# Fitting an antibody to an SCP2 domain

A helical leucine near the target's C-terminus stands out: in the starting model, several antibody side chains crowd around it. The target is an SCP2 sterol-binding domain-containing protein from Pseudomonadota, possibly just one domain of it. All structures and binding effects here are inferred by computation, not observed.

Target: MQDESVLLPGLRKLAQRWEQSGHQLMSRRLEGALGREFRFECHGEEPLFLRLEPNGASVGPALPDRQPHATIAMGAQDWKRVLSGRWSVMTVVLGGRANFPKHERRYIMQLSMVMQALLLLEA

Starting antibody Fv: VH: QVQLVQSGAEVKKPGASVKVSCKASGYIFEWSLIHWVRQAPGQRLEWMGWIFPLVGIIKYSQKFQGRVTITRDTSASTAYMELSSLRSEDTAVYYCAGRNLFTGDFSEDAYWGQGTLVTVSS VL: DIQMTQSPSTLSASVGDRVTITCRASQSDDPDLAWYQQKPGKAPKLLIYDASSLLSGVPSRFSGSGSGTEFTLTISSLQPDDFATYYCQQSKKFILTFGQGTKVEIK

Computed backbone of the complex, before any changes:
């Protein structure tokens, strides 16, 4: 476990909130994120995935044989702002500071909405 | 262009309840974090709680927990705040204020209702 | 519980004066700090967010600075429209805490 990881603690928190109550609150409006795997990249860190299911969530290393539905990359300071809930992923995207494949924009928007809702929930 | 329009002033007796509405014009109601804040005469602004209408997540200030209920009607683009067991100290202007969580920054998403005066007197 | 303390509580000034208002947070966390202007009978109006970022349409005579536990709002040359009460506001985990306010009055 890396001591200076920006991504891993934040993603574990999101998965924990999803497992506790998030999936029931979001299924109607955010159901498009269910069963989807998101790849997260931060400079200087190993890539991680987050997967949301109706009955659970997973976080782990983004291994080569995984096929994520969307990948998003940004710098550590932008991830810190996003994972604290201060900014959304879309704030960084609209500011031109995030990297992601253009055809995945719809999934990045869904990710942004799910993350904001999960960050509003208390652990 | 987003506006929050609140219900009109109310006069209440001690022990009663009041319910203030906050109607959003514009398409972003569900994506807004709607705060309720009050201001007694000559006093600072006090945060009471918030609701995220998209999924109905609510947080209450510890001071008001047990007396405040925040709800929403998504089809009417309206949030509500109800304060029960009113006391004279609850005389204040009650505001709703919104923050757009789709973009997640403050640059264009801090918008306030006009305020609702609630007077509690015998 | 985070407390926000502003100083001064009241400030008498003339048009053209440089005005400085300070806000102190009880905790040194990196909070989301905003400054609001409020005129009698009106809702508060956001001026500055993220401690130092001017909201679009706010005159450049307003500036914000500070970090940690101490923050400052400065009006470089006071205008007639600036006589109002000013509040700092911290947002942490979406919980809002307001300072007690600073009333800027005509000398």
């Amino acid at each position: 476990m890396q001591d200076e990881s920006v991504l891993l603690p934040g993603l574990r928190k999101l998965a924990q909130r999803w497992e506790q109550s998030g999936h029931q609150l979001m299924s109607r409006r955010l159901e498009g994120a269910l069963g989807r795997e998101f790849r997260f990249e931060c400079h200087g860190e190993e890539p991680l995935f987050l997967r949301l299911e109706p009955n659970g969530a997973s976080v782990g290393p983004a291994l080569p044989d995984r096929q994520p539905h969307a990948t998003i990359a940004m710098g550590a300071q932008d991830w810190k702002r996003v994972l604290s809930g201060r900014w959304s992923v879309m704030t960084v995207v609209l500011g031109g500071r995030a990297n992601f494949p253009k055809h995945e924009r719809r999934y990045i928007m869904q990710l942004s909405m799910v993350m904001q809702a999960l960050l509003l929930l208390e652990a | 262009q987003v506006q929050l329009v609140q219900s009109g002033a109310e006069v209440k007796k001690p022990g009663a309840s009041v319910k203030v509405s906050c109607k959003a014009s514009g398409y972003i109601f569900e994506w807004s974090l709607i705060h309720w804040v009050r201001q007694a005469p000559g006093q600072r602004l006090e945060w009471m709680g918030w609701i995220f209408p998209l999924v109905g997540i609510i947080k209450y200030s510890q001071k008001f927990q047990g007396r405040v209920t925040i709800t929403r009607d998504t089809s009417a683009s309206t949030a509500y705040m109800e304060l029960s067991s009113l006391r004279s100290e609850d005389t204040a202007v009650y505001y709703c204020a919104g923050r757009n969580l789709f973009t997640g920054d403050f640059s264009e998403d801090a918008y306030w209702g006009q305020g609702t005066l609630v007077t509690v007197s015998s | 519980d985070i407390q926000m303390t502003q100083s001064p509580s009241t400030l008498s000034a003339s048009v053209g004066d440089r005005v400085t208002i300070t806000c102190r947070a009880s905790q040194s966390d990196d909070p989301d700090l905003a400054w609001y202007q409020q005129k009698p009978g009106k809702a508060p109006k956001l001026l500055i967010y993220d401690a130092s970022s001017l909201l679009s349409g706010v005159p450049s005579r307003f500036s914000g600075s500070g970090s940690g536990t101490e923050f400052t709002l400065t009006i470089s040359s006071l205008q007639p429209d600036d006589f109002a009460t000013y509040y700092c506001q911290q947002s942490k985990k979406f919980i809002l805490t307001f300072g007690q306010g600073t009333k800027v009055e005509i000398k």

That leucine is Leu120. Antibody residues are marked VH or VL, and unmarked residues are the target's. Numbering is sequential along each chain.

## 1. VH E30I/I57V

VH Glu30 forms a salt bridge with Arg29, and VH Ile57 touches Leu25, Ala117 and Leu121. What happens with isoleucine and valine in their places?

Prediction: The variant ranks far worse than the start. Isoleucine meets Arg29 without pairing its charge, and the shorter valine retains only Leu121. Either loss could be responsible.

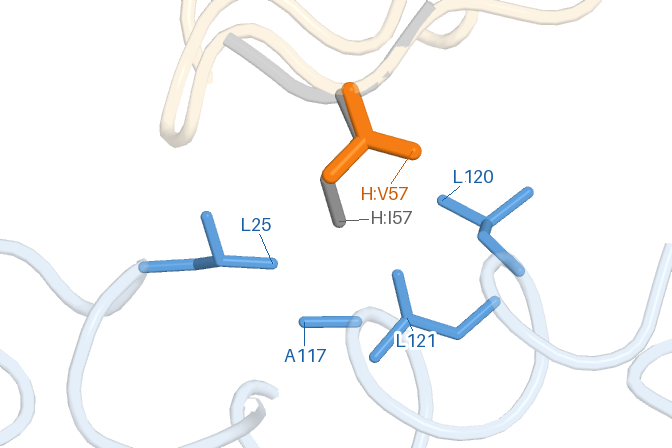
VH I57V beside Leu25, Ala117, Leu120 and Leu121, with the old side chain gray, the new orange and target residues blue. Each close-up shows one of several predicted models, with close polar atoms joined by dashes; the text follows the consensus of the predictions, so the two can differ.

## 2. VH L54Y/F102S

VH Leu54 lies against Arg29, while VH Phe102 contacts Met90 and Met109 and makes a backbone hydrogen bond to Ser88. How do tyrosine and serine compare?

Prediction: The pair is expected to hurt. Tyrosine adds Leu30 and a hydrogen bond to Arg29's backbone, but serine only grazes Met90 and Met113, and VH Thr103 loses its bond to Thr91. Uncovering the greasy methionines may outweigh the gains.

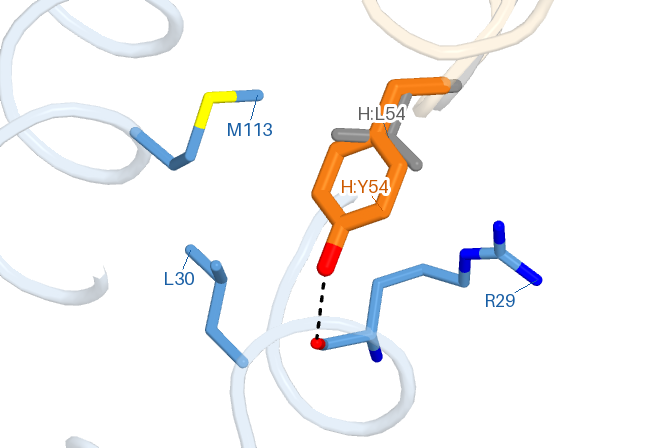
VH L54Y with Arg29, Leu30 and Met113.

## 3. VH T103G

VH Thr103, in CDR-H3, hydrogen-bonds to Thr91 through its backbone. What does removing the side chain do?

Prediction: This ranks better and becomes the best design so far. Glycine keeps the bond. VH Leu101 gains Gln116 and a backbone bond to Thr91, and VH Trp31 reaches Met109, though VH Phe102 loses its Ser88 bond. Glycine's smallness and flexibility probably let the loop settle.

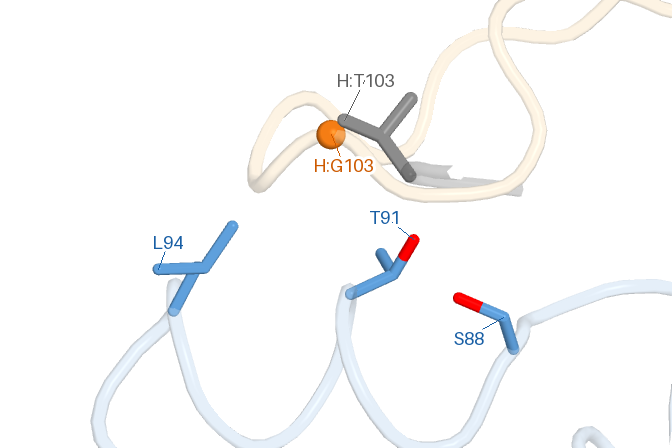
VH T103G with Ser88, Thr91 and Leu94.

## 4. VL D50N

VL Asp50 forms salt bridges with Arg81 and Arg86. How does its uncharged counterpart fare?

Prediction: The variant is far less likely to bind, by the model. Asparagine rests against Trp87 without either bridge, and several VH contacts vanish. Since the two side chains are similar in size, charge is probably what matters.

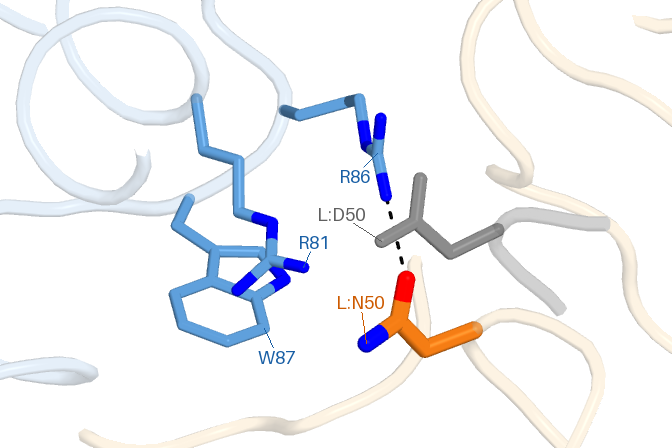
VL D50N with Arg81, Arg86 and Trp87.

## 5. VH W31D and VL D32N

VH Trp31 touches Met109, and VL Asp32 lies against Arg86. What follows when the first becomes acidic and the second neutral?

Prediction: Together they are predicted to be beneficial, and both join VH T103G in the best design so far. VH Asp31 gives Arg29 a second salt bridge, VL Asn32 stays against Arg86, and VH Val55 gains Leu25, while VH Leu101 loses its Thr91 bond. The new bridge is a plausible cause, but neither change is tested alone.

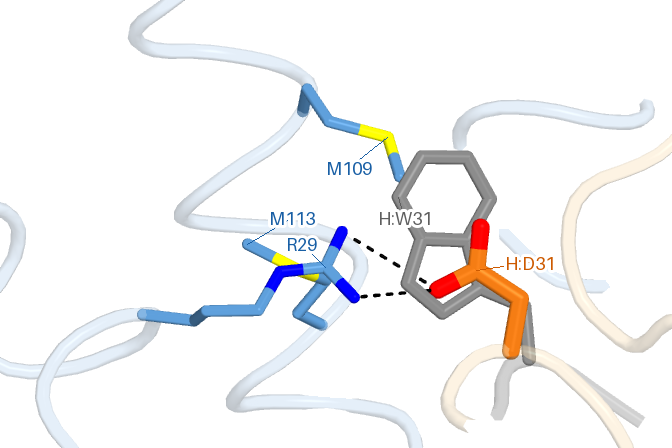
VH W31D with Arg29, Met109 and Met113.

## 6. VH K59Y/G103I

VH Lys59 now has no lasting target contact, and VH Gly103 bonds to Thr91. What do tyrosine and isoleucine bring?

Prediction: They rank far worse, and the model cannot place the antibody reliably. Isoleucine may crowd the loop, although tyrosine could also be at fault.

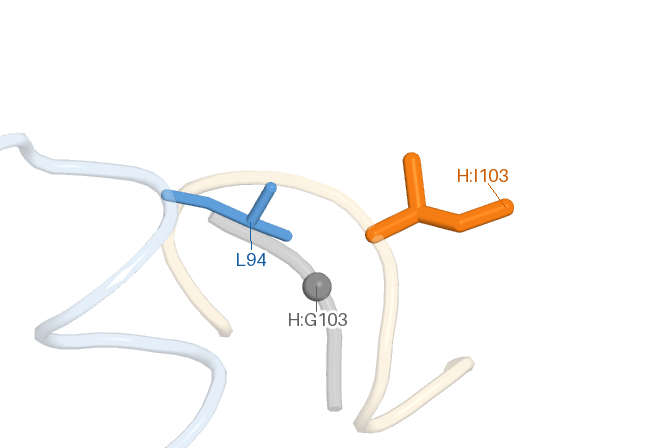
VH G103I near Leu94, with the variant laid onto the earlier design's pose.

## 7. VH L101V and VL F94H

VH Leu101 touches Gln116 and bonds to Ser88 through its backbone, while VL Phe94 contacts Gly85 and Leu120. How do valine and histidine perform?

Prediction: The combination is expected to hurt badly. Valine's backbone bonds to Gln116 instead, and histidine keeps Leu120 while bonding to Gly85's backbone. Neighboring VH Phe102 loses Ser88 and Met109, suggesting a disturbed CDR-H3.

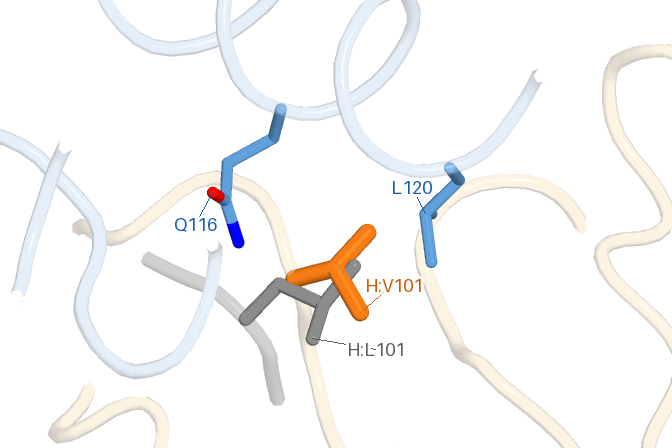
VH L101V with Gln116 and Leu120.

## 8. VH L33I/L101F

VH Leu33 touches Leu120, and VH Leu101 meets Ser88 and Gln116. What is the effect of two different hydrophobic shapes?

Prediction: The variant ranks far worse, with no trustworthy binding arrangement. Isoleucine branches nearer the backbone and phenylalanine is bulkier, so either might fit poorly.

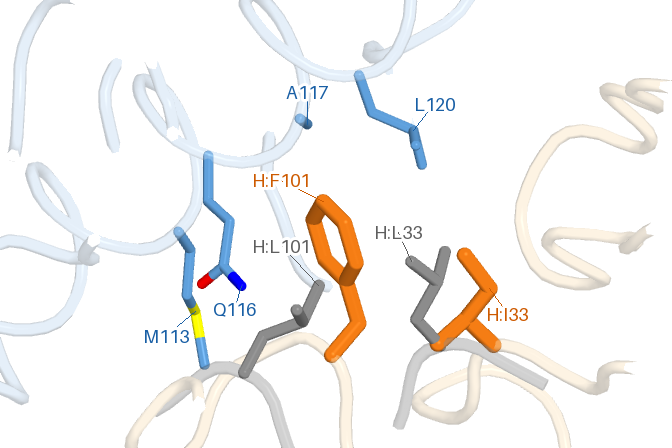
VH L101F and L33I with Met113, Gln116, Ala117 and Leu120.

## 9. VL F94H

VL Phe94 sits against Gly85 and Leu120. What does histidine do by itself?

Prediction: It is predicted to be neutral and is not adopted. Its ring still meets Leu120 and bonds to Gly85's backbone, while gains and losses elsewhere seem to cancel. This points to VH L101V as the problem in variant 7.

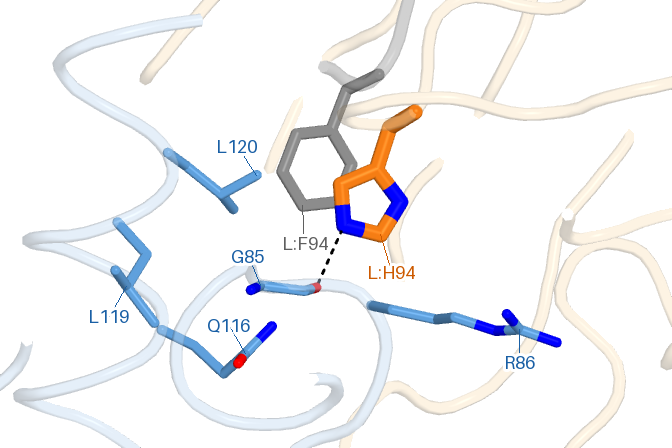
VL F94H with Gly85, Arg86, Gln116, Leu119 and Leu120.

## 10. VH L54R/G104H

VH Leu54 contacts Arg29 and Met113, and VH Gly104 just brushes Thr91 and Leu94. How do arginine and histidine suit these spots?

Prediction: They are predicted to be deleterious. Histidine rests on Leu94 and arginine keeps Met113, but it brings positive charge close to Arg29, and the VH Asp31 bridge disappears. Repulsion is a likely contributor.

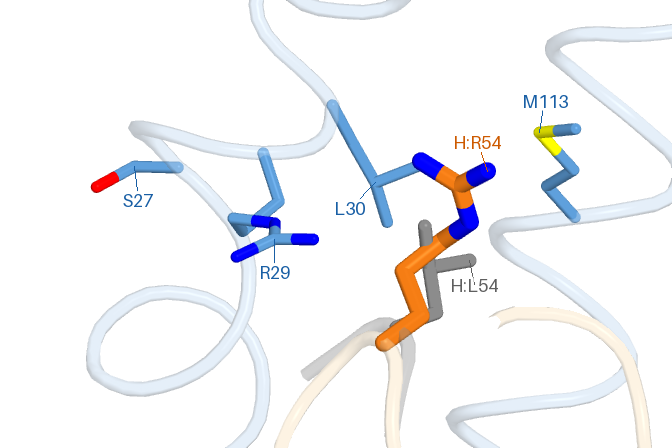
VH L54R with Ser27, Arg29, Leu30 and Met113.

## 11. VH L101V

VH Leu101 engages Ser88 and Gln116. What does valine do alone?

Prediction: It ranks far worse, enough to account for variant 7. Valine touches Leu120 and bonds to Gln116 through its backbone, but VH Glu30 loses its bridge, and VH Leu54 loses Arg29 and Met113. The shorter, β-branched residue may reshape CDR-H3, with effects across the interface.

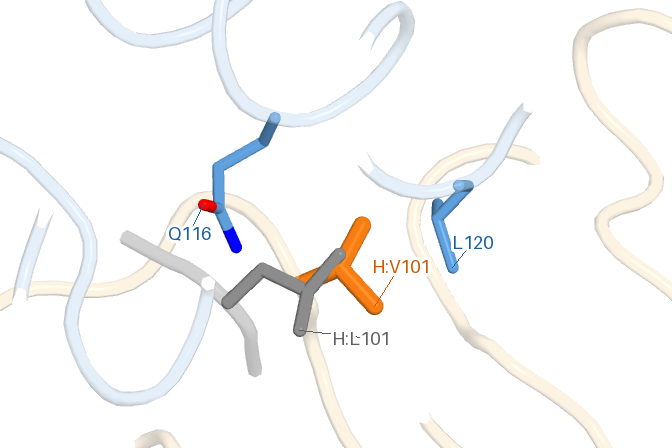
VH L101V with Gln116 and Leu120.

## 12. VH L101S

What if the same leucine, beside Ser88 and Gln116, becomes a small polar serine?

Prediction: Binding is less likely, by the model, though the drop is smaller than with valine. Serine scarcely reaches Thr91, the antibody shifts, and VH Phe102 loses Ser88, Met109 and Ser112. Leucine's shape, beyond simple hydrophobicity, seems to position the loop.

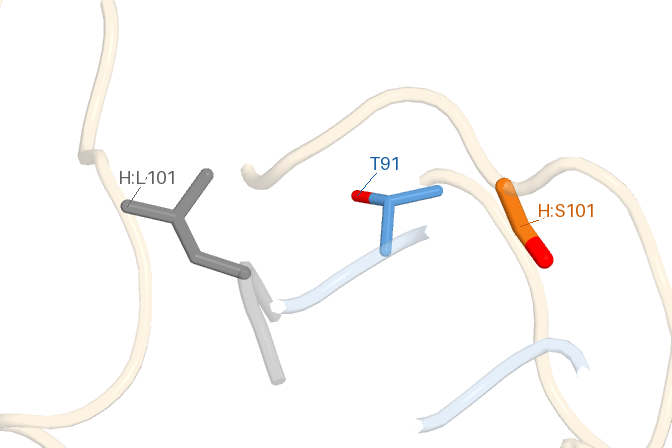
VH L101S near Thr91, with the old binder laid onto the new pose.

## 13. VH E30D/F52W

VH Glu30 pairs with Arg29, and VH Phe52 covers Ala117 and Leu120. What comes of a shorter acid and a larger ring?

Prediction: The variant ranks worse. Aspartate keeps the bridge and tryptophan adds Met113 and Gln116, while VH Val55 loses Leu25. These contacts do not clearly explain the decline.

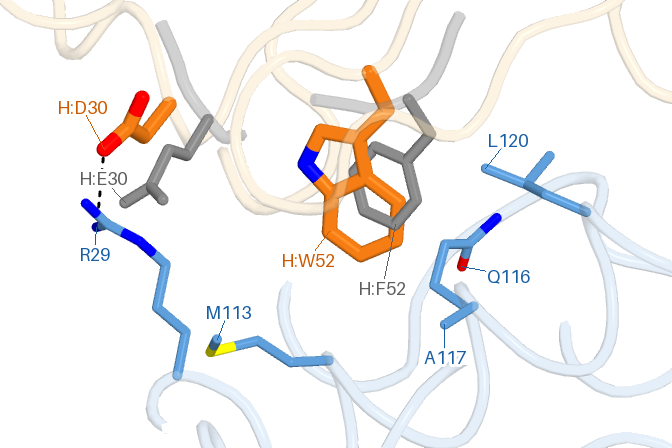
VH F52W and E30D with Arg29, Met113, Gln116, Ala117 and Leu120.

## 14. VL F94M

VL Phe94 presents a ring to Gly85 and Leu120. How does flexible methionine compare?

Prediction: It ranks about the same, so phenylalanine stays. Methionine contacts Arg86 instead, and VH Leu33 loses Leu120. With histidine also tolerated, this position appears forgiving.

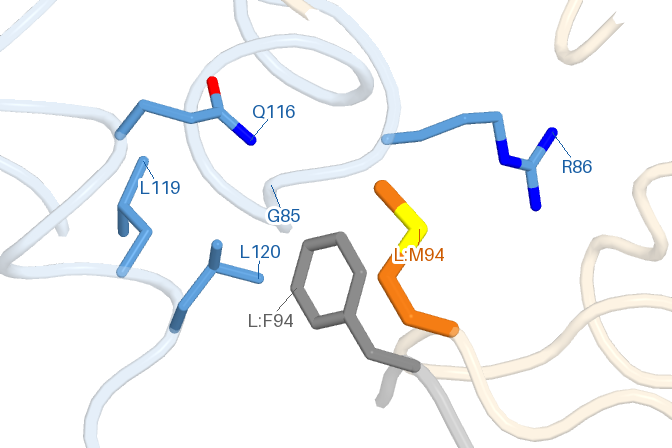
VL F94M with Gly85, Arg86, Gln116, Leu119 and Leu120.

## 15. VH F52L/V55L

VH Phe52 meets Ala117 and Leu120, and VH Val55 meets Leu25 and Leu30. What happens with leucine at both?

Prediction: The changes are expected to hurt. VH Leu55 keeps both partners, but VH Leu52 retains only Leu120, and the VH Glu30 bridge is lost. Leucine may cover this helix less well than a ring.

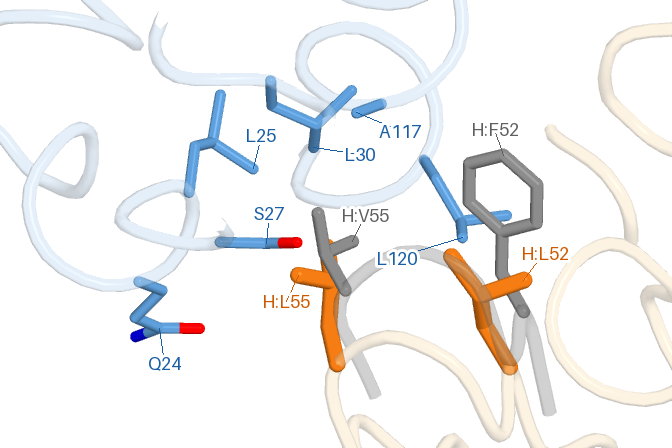
VH V55L and F52L with Gln24, Leu25, Ser27, Leu30, Ala117 and Leu120.

## 16. VH L33H/G103T

VH Leu33 touches Leu120, and VH Gly103 bonds to Thr91. How does histidine fare alongside the original threonine?

Prediction: The pair is predicted to be strongly deleterious, leaving the docking uncertain. Threonine undoes a favorable change, but the starting design accommodates it, so polar histidine beside Leu120 probably contributes.

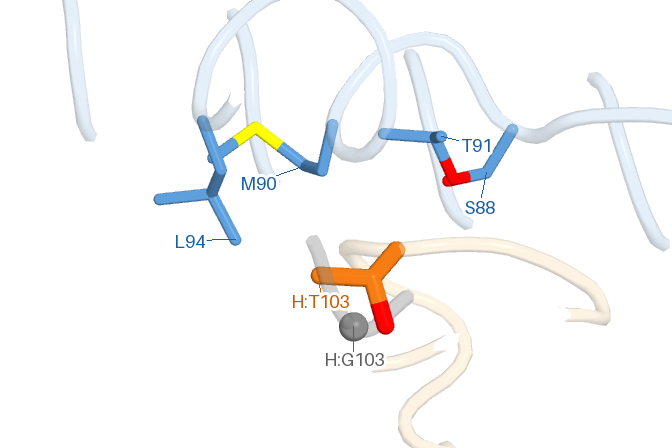
VH G103T with Ser88, Met90, Thr91 and Leu94.

## 17. VH F52L

VH Phe52 spans Ala117 and Leu120. What does leucine do there unaccompanied?

Prediction: It ranks far worse. Ala117 is again lost, and VH Phe102 leaves Ser88 and Ser112. The flat ring probably helps seat the antibody, and VH V55L may have softened its loss in variant 15.

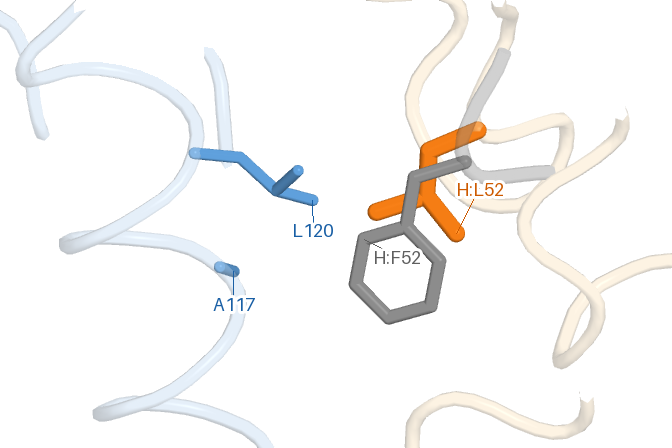
VH F52L with Ala117 and Leu120.

## What does this target want from a binder?

The overall best is variant 5, carrying VH W31D/T103G and VL D32N. It ranks far better than the start and has a confidently predicted interface.

Final design: VH: QVQLVQSGAEVKKPGASVKVSCKASGYIFEDSLIHWVRQAPGQRLEWMGWIFPLVGIIKYSQKFQGRVTITRDTSASTAYMELSSLRSEDTAVYYCAGRNLFGGDFSEDAYWGQGTLVTVSS VL: DIQMTQSPSTLSASVGDRVTITCRASQSDDPNLAWYQQKPGKAPKLLIYDASSLLSGVPSRFSGSGSGTEFTLTISSLQPDDFATYYCQQSKKFILTFGQGTKVEIK

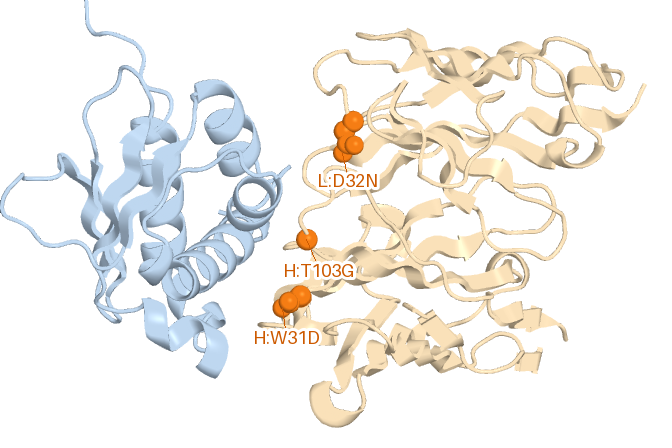
The whole final complex, with the target pale blue, the binder pale orange and side chains that differ from the start as orange spheres.

The predictions favor acids facing the target's arginines: VH Glu30 and Asp31 at Arg29, and VL Asp50 at Arg86. They also favor hydrophobic cover for Leu120, Ala117 and Leu25, supplied by VH Leu33, Trp50, Phe52, Val55 and Ile57. In CDR-H3, they prefer leucine at VH 101, phenylalanine at VH 102 against Met90, Met109 and Met113, and glycine at VH 103 beside Thr91. VL 94 tolerates histidine or methionine.

The clearest things to avoid, by the model, are neutralizing VL Asp50, shortening VH Leu101 and swapping VH Phe52 for leucine. Paired changes also caution, less firmly, against positive charge near Arg29, replacing VH Leu33, and bulk at VH 103.